Side-chain requirements of a nanobody designed against a DUF465 protein

The target is a DUF465 domain-containing protein from Alphaproteobacteria, of which the sequence considered here may be a single domain. The site is largely helical, with a short adjoining loop, and presents both charged and nonpolar side chains.

The target sequence is: MNEIEKNHLVKIISRLCHEHRDLKMTIKSMRQTDQHQDIQMQKLINRRDQIKAVIKTLNEKLIPDIIA

The starting binder, a nanobody, is: QVQLQESGGGLVQAGGSLRLSCTTSGFSISLYIMSWFRQAPGEEREFVGEIDGSDGSTRYADSVKGRFTISRDNAKNTFYLQMNSLKTEDTAVYYCARGLRALDPDELDLYYPWGQGTQVTVSS

Folding the sequences together gives this model.
């Protein structure tokens, strides 16, 4: 992966990290206000978890193969 | 290959100071957030502080604010944790880790790579 591609990937991951954190804060707010909207909250939880899985996959592309 | 290595740990008396180093190789720190964590026996890793590799801005956990300072030396591919006014509760293995901007430090599995750790022991 060249430096232009690495820089682009880092920006994408950082944006996803931002969205993930925003979802965590939204879900926490819904729990604290006792707004248990089962279907809507579950959709946000699923999206949060999907974004984290994408972050993890993309972040692995920034780590070259481990060499002993 | 991407590597982080901590150094500078040891035994120090309460009220004393210690400086840890994290030497990096295989990547430019200017794209990343470089972080310090610590772990006492039987506890989870705890965020200590971070430095933005591009602009040098820093952020600290409340428990260490005013006592700990993070800095960097890009020419040496190294960043540092200066620990002053040490307390016995600062006793832990200290780790450096590479993170990303906006990464929540509660998401430990999103930090890659990690160093092997260096022991800091603060005696009364």
């Amino acid at each position: 992966m060249n430096e232009i591609e690495k820089n682009h990937l880092v920006k994408i991951i950082s944006r996803l990290c931002h969205e993930h954190r925003d979802l965590k804060m939204t879900i926490k707010s819904m729990r604290q206000t006792d707004q248990h909207q089962d279907i809507q909250m579950q959709k946000l939880i699923n999206r949060r978890d999907q974004i984290k899985a994408v972050i993890k996959t993309l972040n692995e592309k920034l780590i070259p193969d481990i060499i002993a | 290959q991407v590597q982080l290595q901590e150094s500078g740990g040891g035994l120090v008396q309460a009220g004393g100071s210690l400086r840890l180093s994290c030497t990096t190789s295989g990547f430019s720190i200017s794209l990343y957030i470089m972080s310090w964590f610590r772990q006492a026996p039987g506890e989870e890793r705890e965020f200590v502080g971070e430095i933005d590799g591009s602009d040098g801005s820093t952020r600290y956990a409340d428990s260490v604010k005013g006592r700990f300072t993070i800095s960097r030396d890009n020419a040496k591919n190294t960043f540092y944790l200066q620990m002053n006014s040490l307390k016995t509760e600062d006793t832990a293995v200290y780790y450096c880790a590479r993170g990303l901007r906006a990464l929540d430090p509660d998401e430990l599995d999103l930090y890659y790579p990690w160093g092997q750790g260096t022991q800091v022991t603060v005696s009364s």

Residues are numbered sequentially along each chain, without an antibody numbering scheme. All structures and effects on binding are computed, and none is measured. Each variant is made from and compared with the working design, the best sequence up to that point.

The first variant carries D109Q, at a CDR3 aspartate that forms salt bridges with target K52 and K56. Relative to the starting design, predicted affinity is lowered. The variant cannot be placed reliably on the target, so its contacts are unknown, but a neutral amide is probably a poor substitute for a carboxylate between lysines.

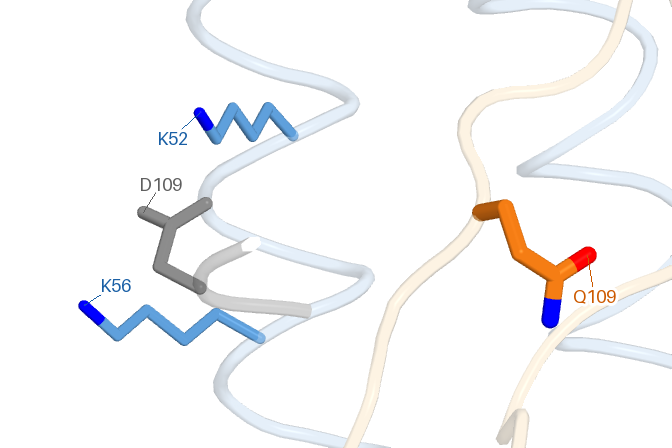
D109Q is laid onto the earlier pose, with the old side chain in gray, the new one in orange and target K52 and K56 in blue. Each close-up shows one of several predicted models, with close polar atoms joined by dashes; only those that persist from model to model count as bonds in the text.

E107L replaces a CDR3 glutamate that rests against target H20 and pairs with K24 and K52. The change leaves the nanobody a far weaker binder in prediction. No dependable binding mode emerges. Leucine retains some bulk but cannot form salt bridges, which suggests that charge is what this position supplies.

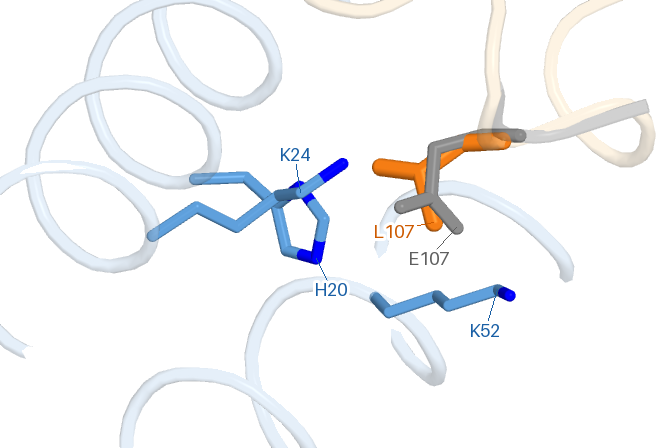
E107L is superimposed on the earlier pose beside target H20, K24 and K52.

A102K alters a CDR3 alanine lying against target C17 and H18, and is combined with D109Q at the partner of target K52 and K56. With both in place, the nanobody is expected to bind less well. Its placement is uncertain, and because D109Q is unfavorable alone, little can be concluded about the lysine.

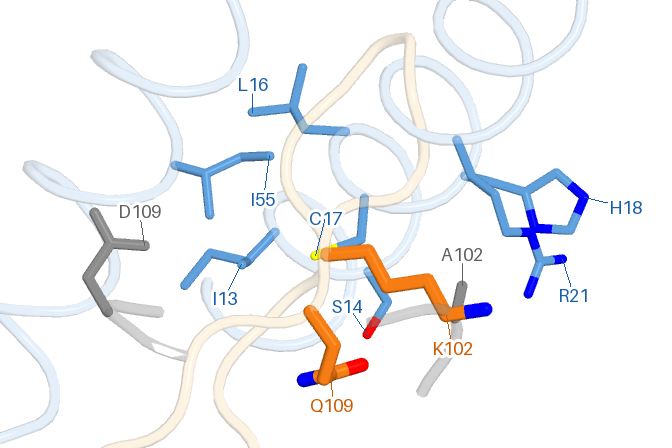
The A102K, D109Q variant is laid onto the earlier pose near target residues including C17, H18 and R21.

R98G removes an arginine at the base of CDR3 that only grazes target L62 and I63. Here the prediction is that binding goes down. The complex is poorly defined, and such marginal contacts do not explain the loss. The arginine may support the shape of the loop, which glycine would loosen.

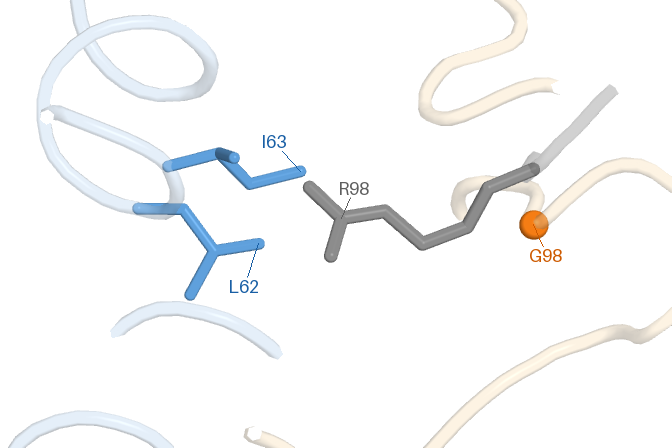
R98G is shown with target L62 and I63.

Consider A102V with Y112V, where the alanine meets target C17 and H18 and the CDR3 tyrosine lies against target I63. Modelled affinity is reduced, and no trustworthy pose is obtained. A branched side chain might crowd the helix at binder position 102 or fall short at 112, but the two effects cannot be separated.

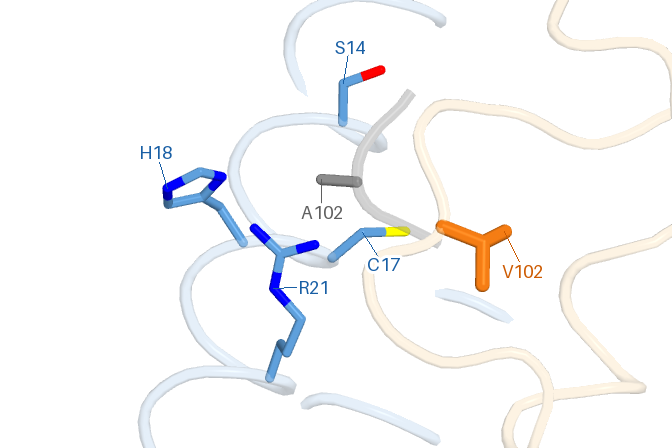
A102V is overlaid on the earlier pose with target S14, C17, H18 and R21.

L100W enlarges a CDR3 leucine in contact with target V10 and I13. It makes the nanobody a stronger predicted binder and is carried forward. Tryptophan keeps those contacts and also reaches target C17, N59 and L62. Its broad ring probably covers more of the largely nonpolar surface between the helical segments than leucine can.

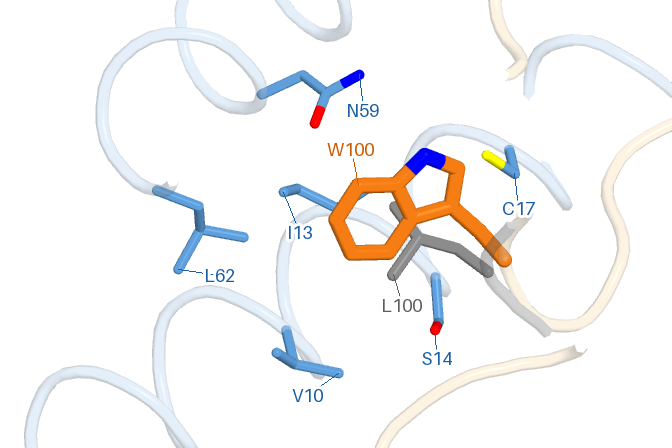
L100W is shown among target V10, I13, S14, C17, N59 and L62.

R101S shortens the next CDR3 residue, which brushes target S14 and C17. With serine in place, the model suggests poorer binding. Serine lightly touches those residues and target H18, while binder Y32 gains contact with target L62 and binder W100 gains a hydrogen bond to target N59. However, binder A102 and L103 both lose their packing against target C17, so the loop may shift at a net cost.

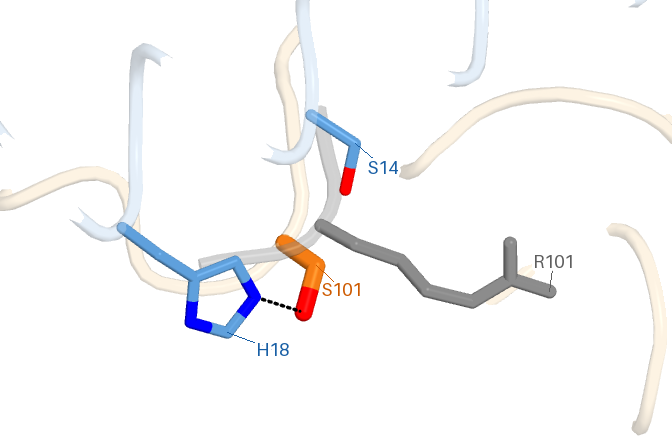
R101S is shown beside target S14 and H18.

A102G and Y112R together change the alanine against target C17 and H18 and the tyrosine against target I63. Computed binding goes up, and this variant becomes the working design. Glycine only skims target C17, H18 and R21, while arginine preserves the I63 contact. Glycine may let the loop settle more comfortably, or the long arginine may suit the edge of the site, but neither change can be credited individually.

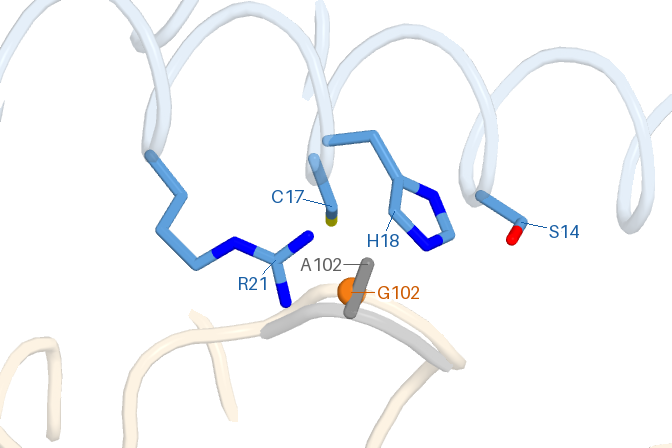
A102G is shown with target S14, C17, H18 and R21.

Consider next Y32D with D104S. The CDR1 tyrosine contacts target V10, and the CDR3 aspartate forms a salt bridge with target K24. Predicted affinity falls below that of the working design. The new aspartate scarcely reaches V10, and the serine makes only glancing contact with target R21 and K24. Losing the ion pair is a plausible cause, as is placing a charge beside a nonpolar valine.

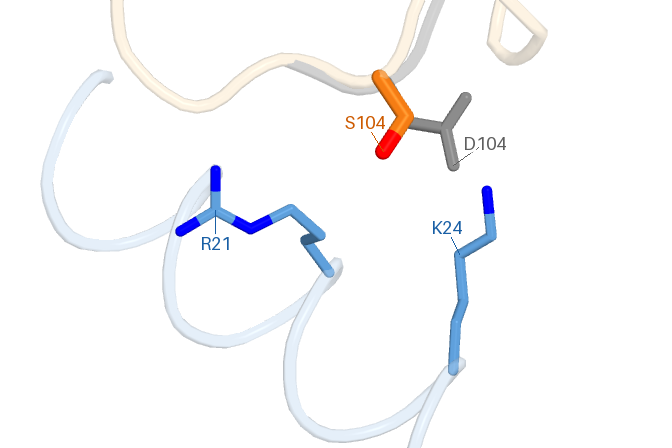
D104S is shown near target R21 and K24.

Y32G removes the same tyrosine from target V10, with no accompanying change. It leaves the nanobody about as good a binder in prediction, and the working design is retained. Glycine has no persistent target contact, although binder Q1 now meets target I67. The ring therefore seems dispensable, which points to the introduced aspartate or to D104S as the source of the preceding loss.

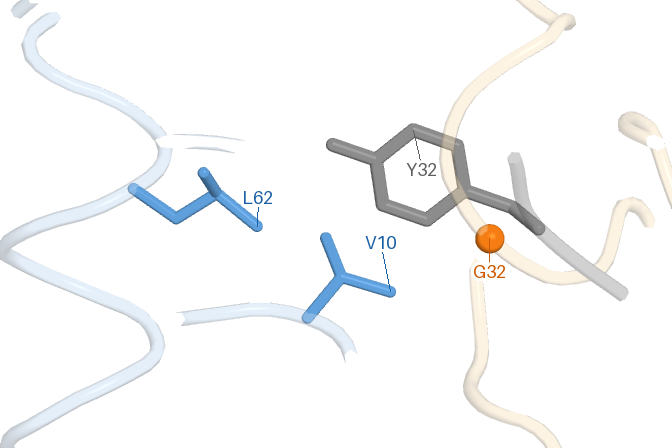
Y32G is shown with target V10 and L62.

D55S changes a CDR2 residue with no stable target contact, and W100F changes the tryptophan spanning target V10, I13, C17, N59 and L62. With this pair in place, the nanobody is expected to bind better, and both changes are kept. Serine likewise has no lasting contact, and phenylalanine retains all of the tryptophan's partners except C17. The smaller ring may fit more easily, although an indirect effect of removing the CDR2 charge cannot be excluded.

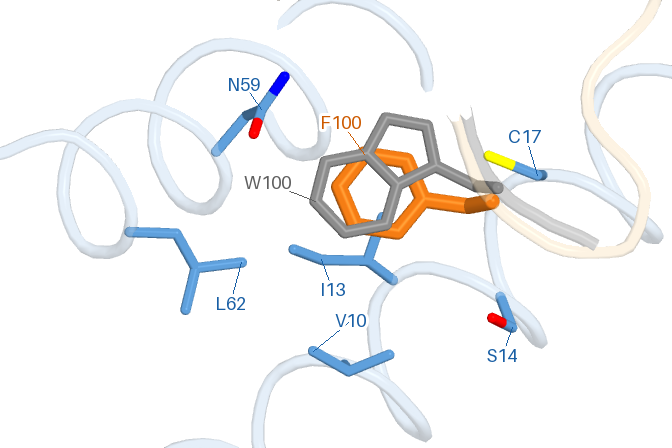
W100F is shown among target V10, I13, S14, C17, N59 and L62.

F100L is next paired with L110P. The phenylalanine contacts target V10, I13, N59 and L62, while the CDR3 leucine lies against target K52, I55 and K56 and makes a backbone hydrogen bond to N59. Predicted binding drops sharply, and the variant has no reliable placement. Proline lacks an amide hydrogen and restricts the backbone, so it could disrupt both the hydrogen bond and the local packing, compounding the loss of the aromatic ring.

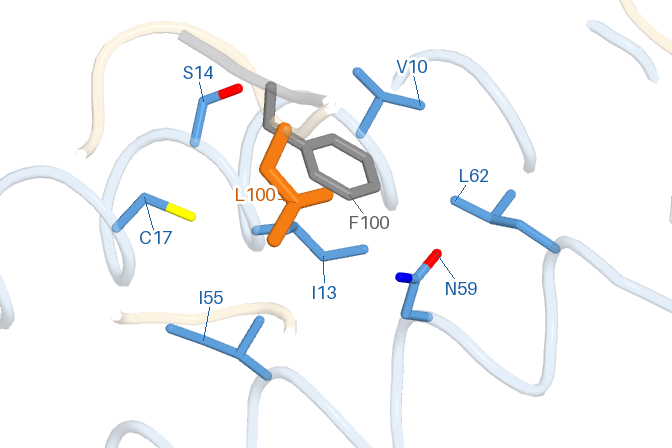
F100L is laid onto the earlier pose near target residues including V10, I13, N59 and L62.

Now consider F100N with R101V, replacing that same phenylalanine and an arginine that lightly touches target S14, C17 and H18. Computed affinity is lowered. Asparagine keeps only target I13, whereas valine makes the same faint contacts as arginine. Binder R98 gains contact with target I63, but binder L110 loses its hydrogen bond to target N59. A small polar residue probably covers the nonpolar patch poorly, though the valine may also contribute.

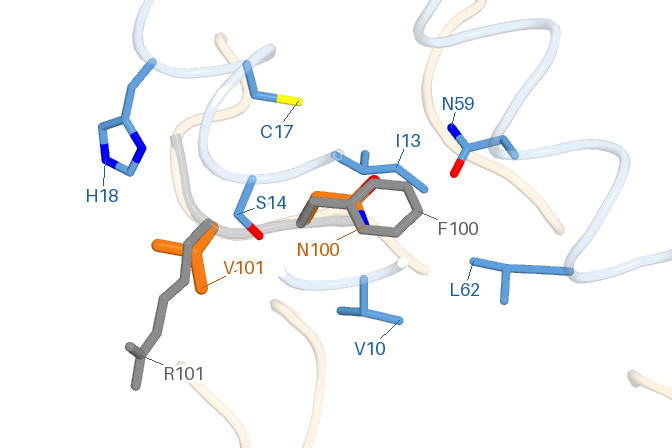
F100N and R101V are shown with target V10, I13, S14, C17, H18, N59 and L62.

R98F and F100L alter the arginine at the fringe of target N59, L62 and I63 and the ring that covers target V10, I13, N59 and L62. They yield a much weaker predicted binder. The new phenylalanine rests on target I63, and leucine retains only target I13. Binder R112 exchanges its packing against I63 for hydrogen bonds to the backbone of target N59 and I63 and a salt bridge with target D65, while binder D109 loses its packing against target K56. These new polar contacts apparently do not compensate, and a ring at binder position 98 seems no substitute for one at 100.

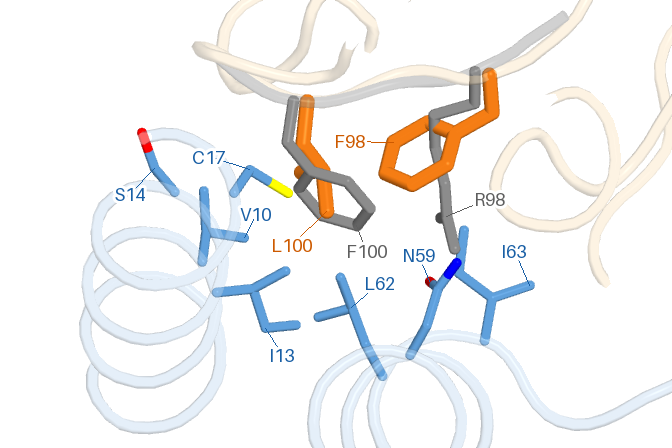
F100L and R98F are shown with target V10, I13, S14, C17, N59, L62 and I63.

D109E lengthens the aspartate that pairs with target K52 and K56 and also leans on the latter. With glutamate in place, the nanobody is expected to bind about equally well, so the working design stands. Both salt bridges persist, and the side chain lies against both lysines. Since the similarly sized glutamine is unfavorable in the starting design, charge appears to matter more here than length.

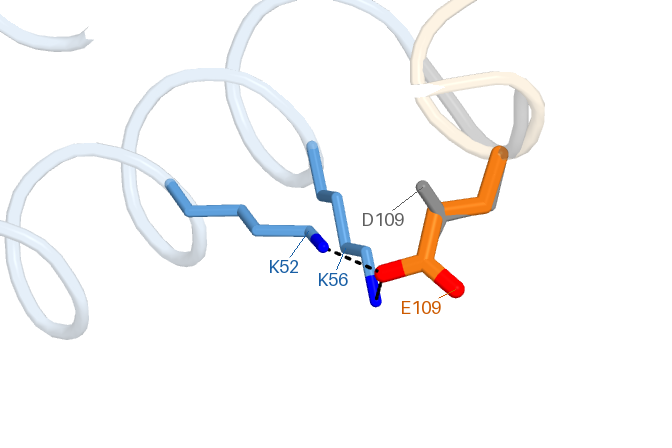
D109E is shown with target K52 and K56.

R101V and G102E change an arginine in slight contact with target S14, C17 and H18 and a glycine in slight contact with target C17, H18 and R21. Modelled binding is essentially flat, and neither change is adopted. Valine makes a backbone hydrogen bond to target S14. Glutamate lies against target C17 and H18 and forms both a backbone hydrogen bond and a salt bridge with R21. The cost of desolvating and ordering these groups may offset the added contacts.

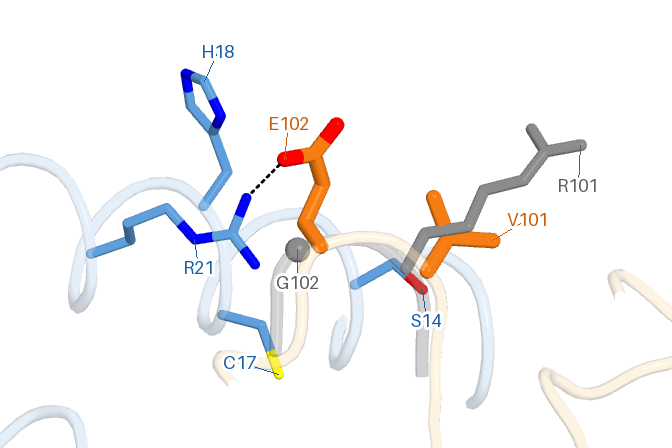
G102E and R101V are shown with target S14, C17, H18 and R21.

The best design overall thus differs from the start by D55S, L100F, A102G and Y112R. It is predicted to bind far better than the starting nanobody, and its interface is modelled with confidence.

Its sequence is: QVQLQESGGGLVQAGGSLRLSCTTSGFSISLYIMSWFRQAPGEEREFVGEIDGSSGSTRYADSVKGRFTISRDNAKNTFYLQMNSLKTEDTAVYYCARGFRGLDPDELDLYRPWGQGTQVTVSS

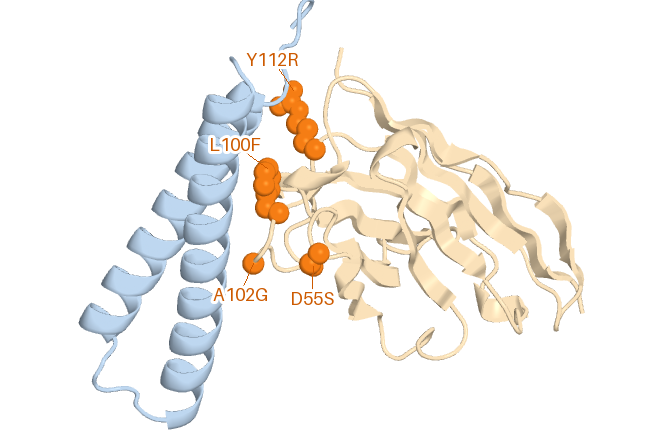
The final complex is shown with the target in pale blue, the binder in pale orange and the side chains that differ from the start as orange spheres.

The predictions favor an interface carried by CDR3, with an aromatic residue at binder position 100 covering target V10, I13, N59 and L62. Tryptophan and phenylalanine both serve, whereas designs with leucine or asparagine reach less of this patch and fare worse. They also favor acidic residues facing target K24, K52 and K56: glutamate at binder position 107, either acid at 109 and, less certainly, aspartate at 104. Binder L103 lies against target C17, and binder L110 supplies nonpolar packing and a backbone hydrogen bond, although neither is tested in isolation.

Around this core, the predictions favor keeping binder R98 and support G102 with R112 as a pair, and S55 alongside F100, while the ring of Y32 appears optional. They argue against neutralizing position 107 or 109, against serine at 101 and, on the evidence of a combined change, against proline at 110. Extra polar contacts at the margins do not in themselves improve predicted binding, which is best when aromatic coverage and charge pairing are preserved together.